Engineer: The target is the macrolide export ATP-binding/permease protein MacB.

Target sequence: MIDLRGIKKIYATGDIRVIALAGVDLHVDEGEFVSIMGPSGSGKSTMMNILGCLDTPSAGEYILDGTDVSKASGNQLAVIRNQKIGFVFQGFNLLPRTTAIENVELPLLYAGVGARERKERALQALAAVGLGQRVHHKPKELSGGQQQRVAIARALATRPAIILADEPTGNLDSKSSEEVMAIFQKLHAEGNTILIVTHEPDIAEYTRRIVRFRDGHIEGDEAVANPRVANPREETDESAEKKEVAS

Starting nanobody, numbered sequentially: QVQLVESGGSLVQPGGSLRLSCAASGRTSSINAMGWFRQAPGKEREFVAAIDLKVDDTNYADSAKGRFTLSRDNTKNTVYLQMNSLKPDDTAVYYCAASLNIFLLMEGRFGDYWGQGTQVTVSS

Computed backbone of the complex, before any changes:
Amino acid sequence: MIDLRGIKKIYATGDIRVIALAGVDLHVDEGEFVSIMGPSGSGKSTMMNILGCLDTPSAGEYILDGTDVSKASGNQLAVIRNQKIGFVFQGFNLLPRTTAIENVELPLLYAGVGARERKERALQALAAVGLGQRVHHKPKELSGGQQQRVAIARALATRPAIILADEPTGNLDSKSSEEVMAIFQKLHAEGNTILIVTHEPDIAEYTRRIVRFRDGHIEGDEAVANPRVANPREETDESAEKKEVAS
Amino acid sequence: QVQLVESGGSLVQPGGSLRLSCAASGRTSSINAMGWFRQAPGKEREFVAAIDLKVDDTNYADSAKGRFTLSRDNTKNTVYLQMNSLKPDDTAVYYCAASLNIFLLMEGRFGDYWGQGTQVTVSS
């Protein structure tokens, strides 16, 4: 699924060079559930940007789902980001004047999917995150946890090669964080490839593998022997109850 | 191919105003959001503002709120950045950006297509 070979990232300003990634090798198979951790300045954020095709490596090769994205043009990268990568961010970034289902349909619209099919796929994605009863709600009518579930459904709707989540629980309380991680665990069990960038050790323990960055290198790459199992308490809201049934 | 051409950058005095424009050409039907970033000498590129071309929703960086206004013309292929109450800290090259996937640009993270930039200098 993901194959990084000798990935370097060097920022140059005049005569000054900053080495953000110093030659990284990483292989992620289809269906893996990986967390990427590291302190500030470790190269974690640079790695996230390269994985997301938001930045290009200075050297090395990046193969995503059989495509060498390190050789791709700007136009090819725009298509790859829209079709192959499902992004989930800390800030949710839902369009505030559109409903949950409309937010989820937008990437499909941009991909040229017809109206009947994109509505059907958006409904399926919202059901998969336990929001089948709230598809017509706007973001202001949803909790922060529910808004993040809409963002996950939006990422899922295009059936991406990978789901790439950047601090997906960073704006959530512990209860909502567990609910979001339960959804990621369910999606992983369904065969999705998921990478989570986080600074929170508790969140990383829900995943199957932890890759640790330091000083532009991978410092550790270890399986999680006993992953935490997310088991959120029932909310009084029907949407939360339905999400639990989908596991 | 999408091409973006910025114009309107110049030298202004502190407290002055300036209007930048960005014209998109080529396969503009694939553009769903447009926005502005800026890069001062020795600094990282930073987000300024973006607009969703479908519903006219805007997002502004904190440094731009209340001073800058992003708008577009009737053709929806040109966006404008009205910059008021300019400060020396606003001195930068201003880059137009456009995207297929609006969420990255509207979040201020990334644009799919970039212009060459236009210089804005606010003299102290």
């Amino acid at each position: 699924m993901i194959d990084l070979r000798g990935i370097k990232k060097i920022y140059a300003t005049g005569d000054i060079r900053v080495i953000a990634l110093a030659g990284v090798d990483l292989h992620v198979d289809e269906g893996e559930f990986v967390s990427i951790m590291g302190p500030s300045g470790s190269g974690k954020s640079t790695m996230m940007n390269i994985l997301g095709c938001l930045d290009t490596p200075s050297a090395g090769e990046y193969i995503l789902d059989g495509t060498d994205v390190s050789k791709a043009s700007g136009n090819q990268l725009a298509v790859i980001r829209n079709q192959k990568i499902g992004f989930v961010f800390q800030g949710f970034n839902l369009l505030p004047r559109t409903t949950a289902i409309e937010n989820v349909e937008l990437p499909l619209l941009y991909a040229g999917v017809g109206a009947r099919e994109r509505k059907e796929r958006a409904l399926q994605a919202l059901a998969a995150v336990g929001l089948g009863q709230r598809v017509h709600h706007k973001p202001k009518e949803l909790s922060g946890g529910q808004q993040q579930r809409v963002a996950i459904a939006r990422a899922l709707a295009t059936r991406p090669a990978i789901i790439l989540a950047d601090e997906p629980t960073g704006n959530l309380d512990s209860k909502s964080s567990e609910e979001v991680m339960a959804i990621f665990q369910k999606l992983h069990a369904e065969g999705n490839t998921i990478l989570i960038v986080t600074h929170e050790p508790d969140i990383a323990e829900y995943t199957r593998r932890i890759v640790r960055f330091r000083d532009g290198h991978i410092e550790g790459d270890e399986a999680v022997a006993n992953p935490r199992v997310a088991n959120p308490r029932e909310e009084t809201d029907e949407s939360a109850e339905k999400k639990e049934v989908a596991s | 191919q999408v091409q973006l051409v910025e114009s309107g950058g110049s030298l202004v005095q502190p407290g002055g105003s300036l209007r930048l424009s960005c014209a998109a050409s080529g396969r503009t039907s694939s553009i769903n959001a447009m926005g502005w970033f800026r890069q001062a000498p020795g600094k990282e590129r930073e987000f300024v503002a973006a607009i969703d071309l479908k519903v006219d929703d805007t997002n502004y960086a904190d440094s731009a709120k209340g001073r800058f206004t992003l708008s577009r013309d009737n053709t929806k292929n040109t966006v404008y950045l009205q910059m008021n109450s300019l400060k020396p800290d606003d001195t930068a090259v201003y880059y137009c950006a456009a995207s297929l996937n609006i969420f990255l640009l509207m979040e201020g993270r990334f644009g799919d297509y970039w212009g060459q930039g236009t210089q804005v200098t606010v003299s102290s």

Analyst: Every structure and binding effect here is computed rather than measured.

Engineer: Binder Asp57, in CDR2, forms a salt bridge with target Arg97. Is Asp57Glu worth synthesizing for tighter binding?

Analyst: Likely yes: it is predicted to bind better and becomes the template. Glu57 keeps the bridge and also rests against Arg97, while binder Asn101 gains contact with target Asn82. The extra methylene may help the acid reach this loop arginine.

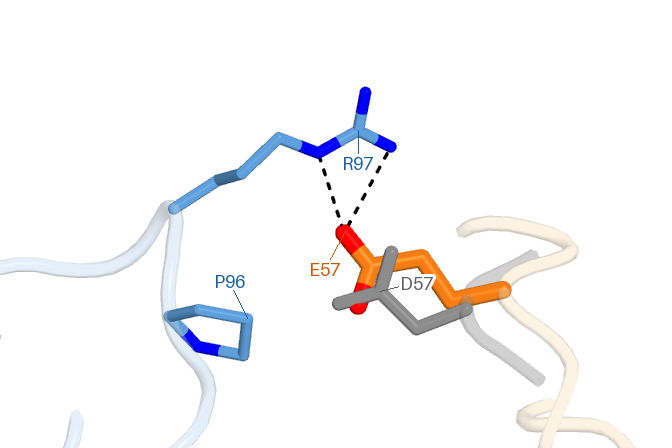
Asp57Glu near target Pro96 and Arg97, with the old side chain gray, the new one orange and target residues blue. In every panel, a dashed line is a polar contact in that particular model; the description keeps to bonds found in a majority of the models.

Engineer: Binder Leu104, in CDR3, sits against target Leu54, Phe87 and Phe89. Is Leu104Ile favourable?

Analyst: Yes, predicted favourable, so it joins Glu57 in the template. Ile104 touches the same hydrophobic patch, which its different branching may suit. Contacts also shift elsewhere: binder Asp52 gains target Tyr110 and binder Val55 gains target Leu106, while some CDR3 packing is lost.

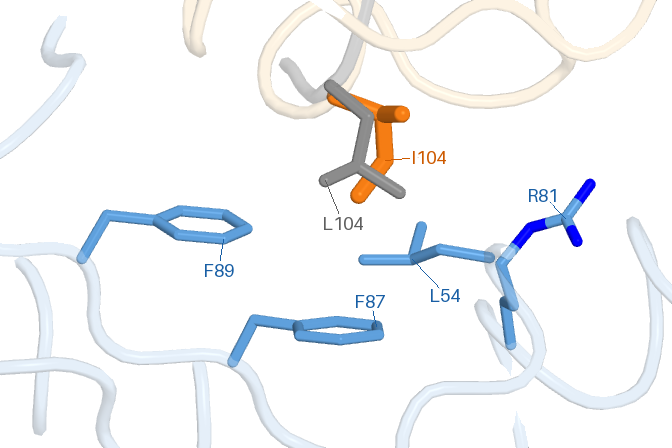
Leu104Ile among target Leu54, Arg81, Phe87 and Phe89.

Engineer: Binder Phe103, in CDR3, nestles among target Asn93, Leu95, Leu106, Pro107 and Arg154, with a backbone hydrogen bond to Asn93. Is Phe103Asp a poorer binder than the template?

Analyst: Yes, far poorer in the prediction, with no reliable pose. Burying a short, charged side chain in this largely nonpolar pocket is probably costly.

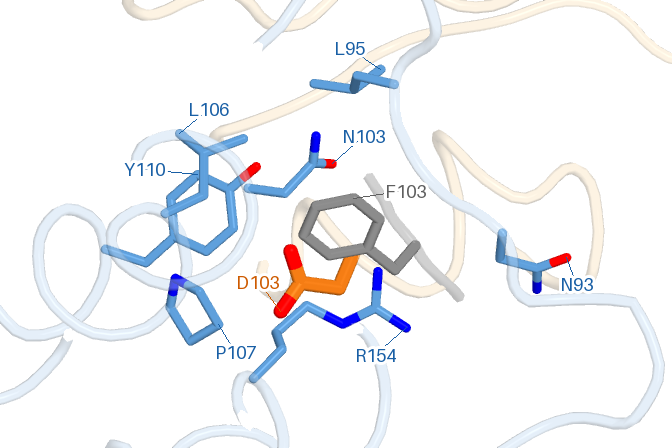
Phe103Asp laid onto the template's pose, near target Asn93, Leu95, Leu106, Pro107 and Arg154.

Engineer: Binder Ser30, in CDR1, only grazes target Asn75. Should Ser30Asn keep, gain or lose binding?

Analyst: It is expected to keep it, and the template stands. Asn30 makes no lasting contact, suggesting a peripheral position.

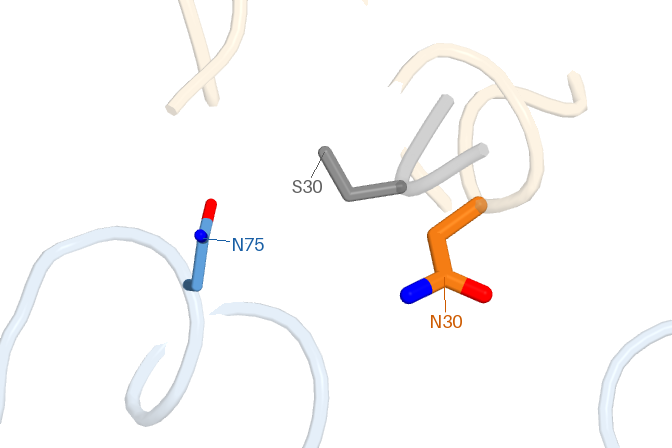
Ser30Asn beside target Asn75.

Engineer: Back at binder Phe103, in the pocket lined by target Leu95, Leu106 and Pro107, is Phe103Leu worth making for tighter binding?

Analyst: Probably not; predicted binding looks unchanged, so Phe103 stays. Leu103 touches target Phe89, Asn93 and Arg154, while binder Ile104 loses Phe89. A sizeable hydrophobic side chain seems sufficient here, even without a ring.

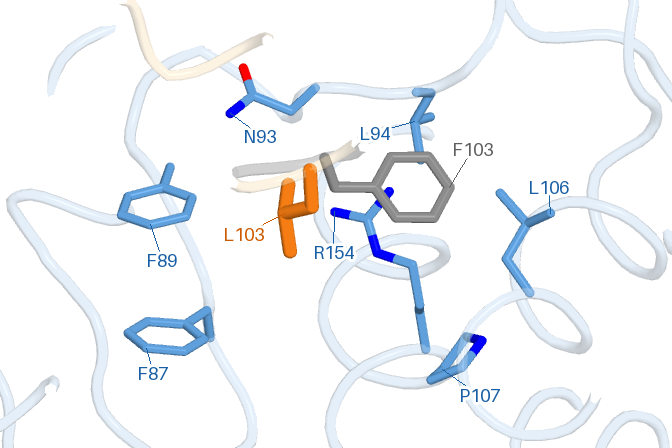
Phe103Leu among target Phe89, Asn93, Leu106, Pro107 and Arg154.

Engineer: Binder Thr58, in CDR2, hydrogen-bonds to target Arg97. Is Thr58Ile a favourable edit?

Analyst: It is predicted to be neutral and is not kept. Ile58 merely brushes Arg97. Elsewhere, binder Arg109 gains a hydrogen bond to target Asn49, and binder Val55 leaves target Leu106. The threonine's bond appears dispensable or compensated.

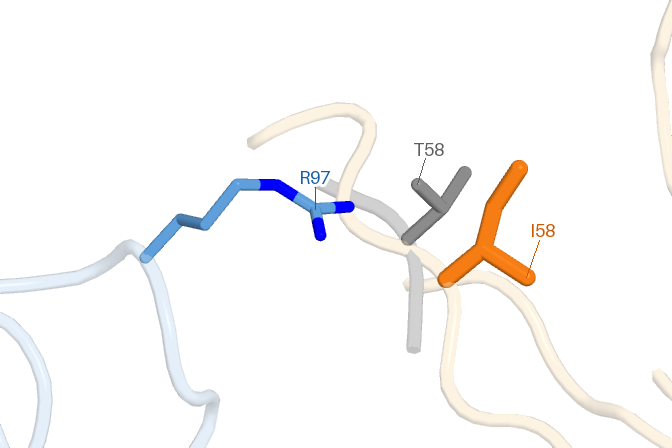
Thr58Ile beside target Arg97.

Engineer: Thr58Glu replaces that same hydrogen-bonding partner of target Arg97 with an acid. Does this mutant bind more poorly?

Analyst: No, it is modelled as equivalent, and Thr58 stays. Glu58 forms a salt bridge with Arg97, perhaps adding little because binder Glu57 already pairs with that charge.

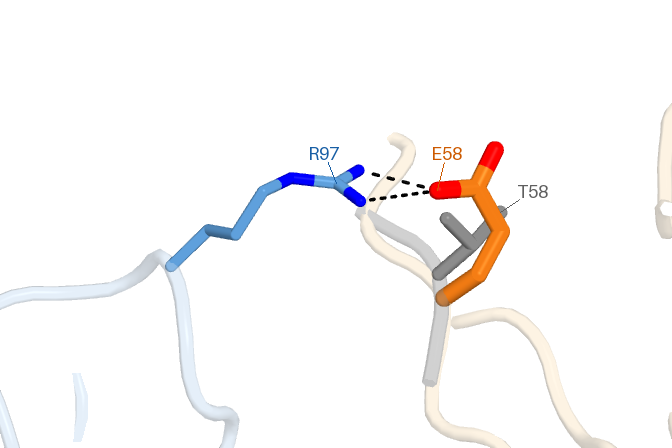
Thr58Glu beside target Arg97.

Engineer: Phe103Asn puts an amide where the binder's ring meets target Leu95, Leu106 and Pro107. Is binding kept, gained or lost?

Analyst: A large loss is predicted, and no dependable pose emerges. Asparagine is uncharged, so with leucine tolerated, the pocket seems to reject polarity as well as charge.

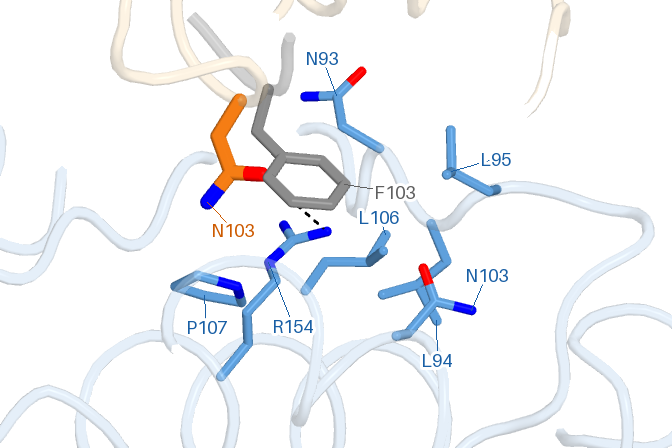
Phe103Asn among target Asn93, Leu95, Leu106, Pro107 and Arg154.

Engineer: Binder Asp52, in CDR2, contacts target Leu106 and Tyr110 and hydrogen-bonds to that tyrosine. Is Asp52Trp worth synthesizing?

Analyst: No, it is expected to bind far worse. The mutant cannot be placed with confidence. The bulky indole probably crowds this target helix while forfeiting the aspartate's hydrogen bond.

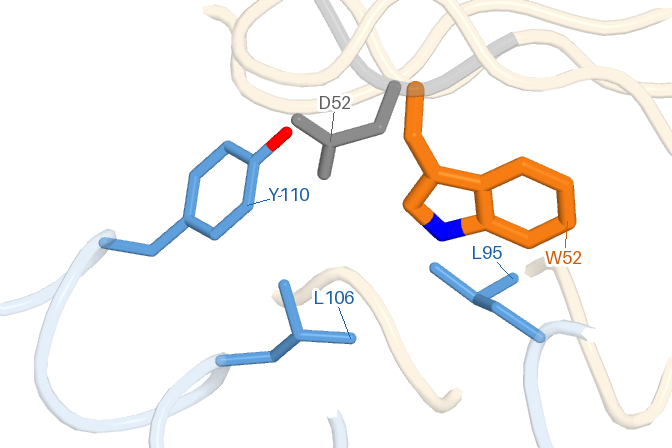
Asp52Trp near target Leu95, Leu106 and Tyr110.

Engineer: In CDR3, binder Phe103 fills its pocket and binder Asp112 forms a salt bridge with target Arg81. Are Phe103Gly and Asp112Gly favourable together?

Analyst: No, strongly unfavourable by prediction. Gly103 retains only the backbone hydrogen bond to target Asn93, and Gly112 has no stable contact. New hydrogen bonds elsewhere apparently cannot replace the packing and salt bridge, though each edit's share is unknown.

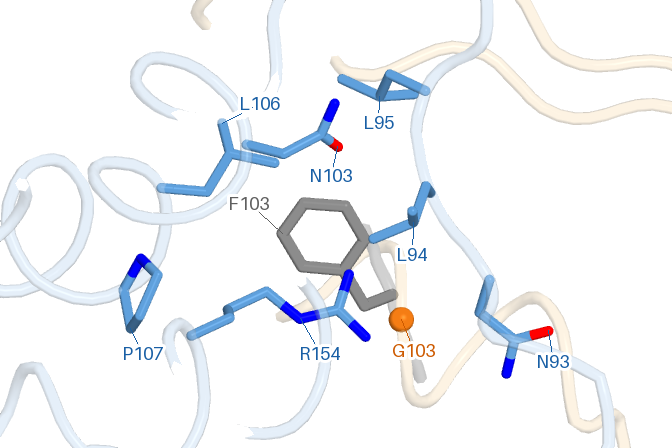
Phe103Gly among target Asn93, Leu95, Leu106, Pro107 and Arg154.

Engineer: Binder Asn32, in CDR1, lies against target Tyr110. Is Asn32Leu a poorer binder?

Analyst: Yes, it is computed to be much poorer, without a trustworthy pose. Leucine can pack on aromatic rings, so the old contact alone does not explain this; asparagine's shape or polarity may support the binder's loops.

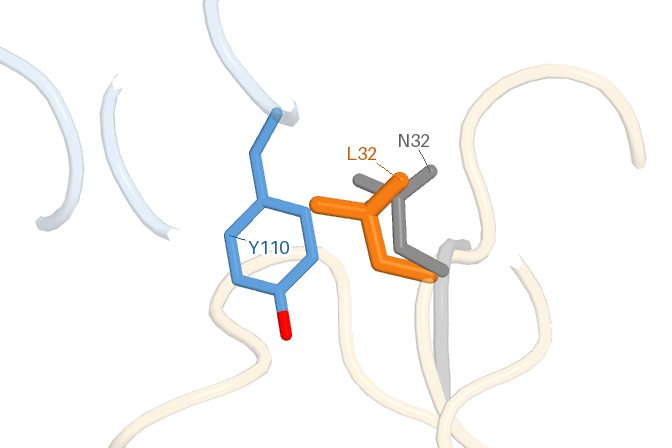
Asn32Leu laid onto the template's pose, beside target Tyr110.

Engineer: Binder Val55, in CDR2, touches target Leu106. Would Val55Gly keep, gain or lose binding?

Analyst: It is expected to lose a great deal, and its placement is uncertain. That contact also disappears in the neutral Thr58Ile mutant, so glycine's flexibility may matter more than the missing packing.

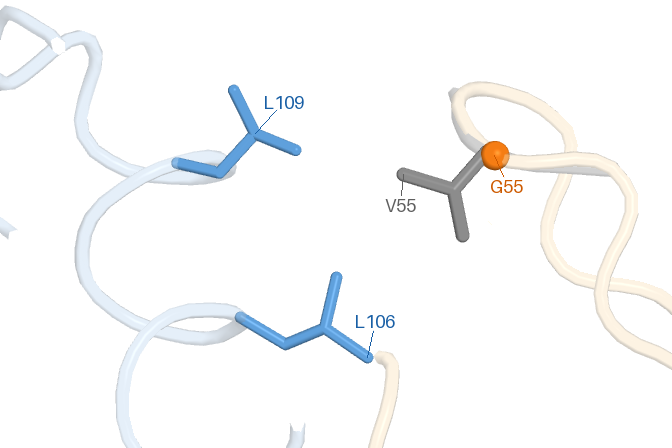
Val55Gly laid onto the template's pose, near target Leu106 and Leu109.

Engineer: Binder Glu57 pairs with target Arg97, and binder Tyr113, in CDR3, hydrogen-bonds to target Asn75. Is Glu57Thr with Tyr113Leu worth making?

Analyst: No, predicted binding is far weaker. Thr57 rests on target Leu95 without the salt bridge, and Leu113 has no persistent contact. Binder Val55 and Leu100 lose packing too. Both lost polar interactions could contribute, but neither edit is tested alone.

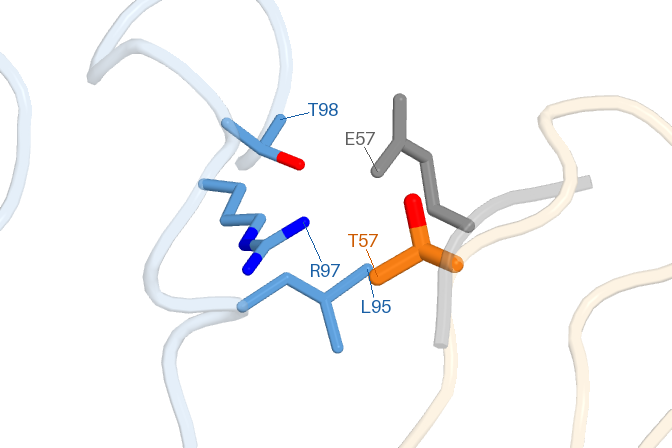
Glu57Thr near target Leu95, Arg97 and Thr98.

Engineer: Binder Val55 meets target Leu106, while binder Asn101, in CDR3, hydrogen-bonds to target Asn82 and touches target Tyr110. Is Val55Ala plus Asn101Asp favourable?

Analyst: No, the pair is predicted to be very unfavourable, with no convincing pose. Trimming the valine, placing a charge beside the target's tyrosine, or both could be responsible.

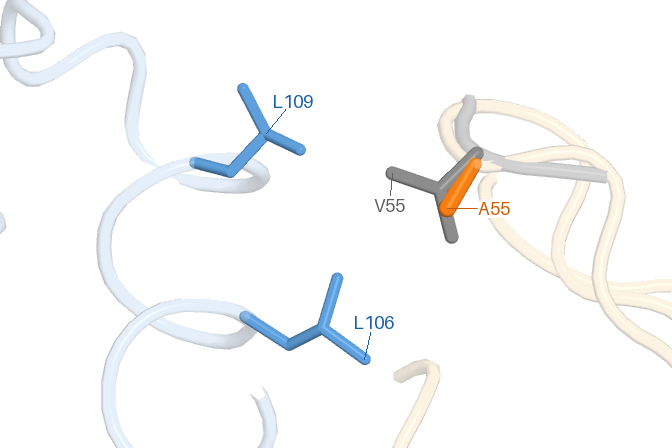
Val55Ala laid onto the template's pose, near target Leu106 and Leu109.

Engineer: Binder Ile102, in CDR3, leans on target Leu95. Does Ile102Asp bind more poorly than the template?

Analyst: Yes, far more poorly as modelled. Asp102 leaves Leu95 and only skims target Tyr110. Binder Glu107 and Arg109 gain contacts, but CDR2 loses some of its own. A carboxylate is probably a poor partner for this greasy surface.

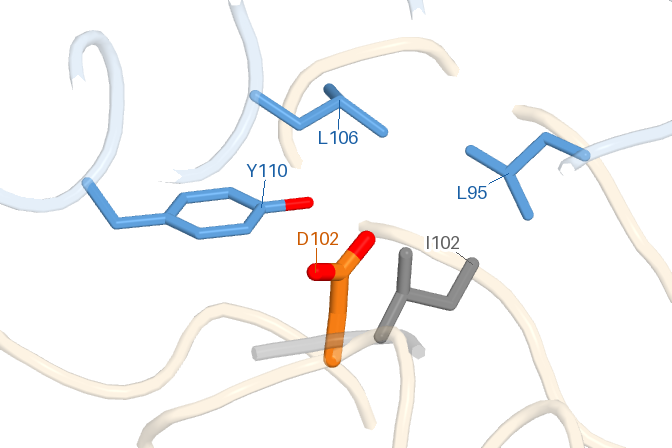
Ile102Asp near target Leu95, Leu106 and Tyr110.

Engineer: Binder Phe103 contacts target Arg154 as well as the pocket's leucines. Should Phe103Arg keep, gain or lose binding?

Analyst: A heavy loss is predicted, with no well-defined pose. Bulk alone seems insufficient: arginine would bury a positive charge close to the target's own.

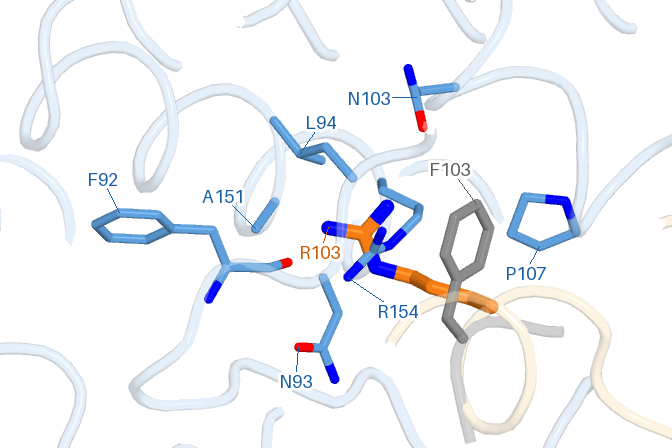
Phe103Arg laid onto the template's pose, near target Phe92, Asn93, Pro107 and Arg154.

Engineer: In CDR3, binder Phe110 lies against target Asn49 and Leu54, and binder Tyr113 hydrogen-bonds to target Asn75. Is Phe110Tyr with Tyr113Lys worth synthesizing?

Analyst: Likely yes: predicted binding improves, and both edits enter the template. Binder Tyr110 keeps the ring's packing and adds a hydrogen bond to Asn49, while Lys113 preserves the bond to Asn75. Hydrogen bonds to target Asn93 and binder Val55's packing are lost. The new hydroxyl plausibly helps, but neither edit can be credited alone.

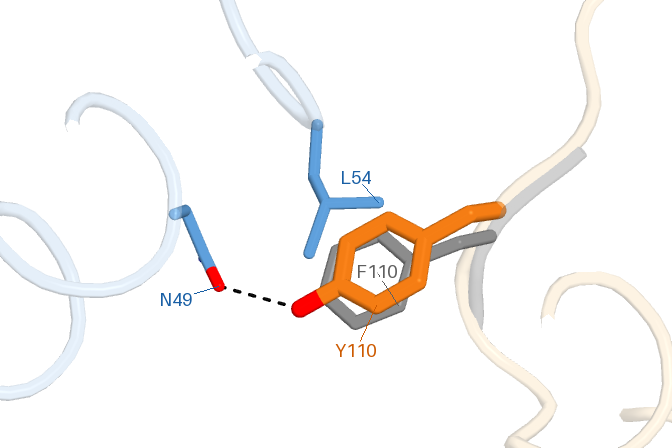
Phe110Tyr beside target Asn49 and Leu54.

Engineer: Which design is best overall?

Analyst: The one carrying Asp57Glu, Leu104Ile, Phe110Tyr and Tyr113Lys. It is predicted to bind far better than the start, with a confidently modelled interface.

Its sequence: QVQLVESGGSLVQPGGSLRLSCAASGRTSSINAMGWFRQAPGKEREFVAAIDLKVDETNYADSAKGRFTLSRDNTKNTVYLQMNSLKPDDTAVYYCAASLNIFILMEGRYGDKWGQGTQVTVSS

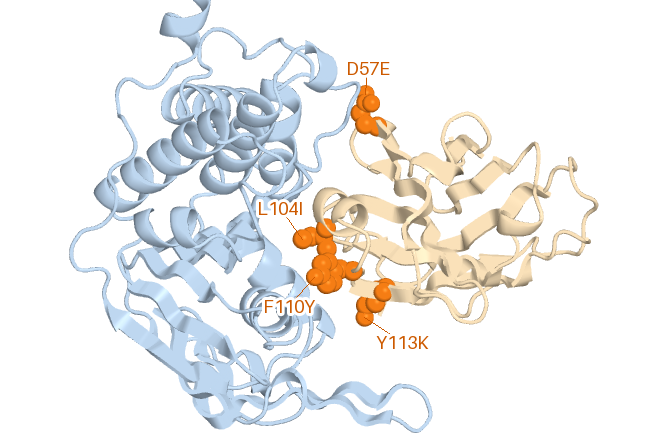
The whole final complex, with the target pale blue, the binder pale orange and side chains that differ from the start as orange spheres.

Engineer: What does this target want from a binder?

Analyst: The predictions favour a hydrophobic centre in CDR3: Ile102 on target Leu95, phenylalanine or leucine at 103 beside target Asn93 and Arg154, and Ile104 on target Leu54, Phe87 and Phe89.

Around it, they favour polar partners, with binder Glu57 preferred over aspartate for target Arg97. The best design also pairs binder Asp112 with target Arg81 and binder Arg109 with target Asp166, while binder Tyr110 and Lys113, favoured as a pair, hydrogen-bond to target asparagines. Against target Tyr110, the predictions support keeping the binder's small, polar Asn32 and Asp52.

Binder positions 30 and 58 tolerate the edits tried, without predicted gain. The predictions argue against an acid at 102, polar or charged residues at 103, tryptophan at 52, leucine at 32 and glycine at 55.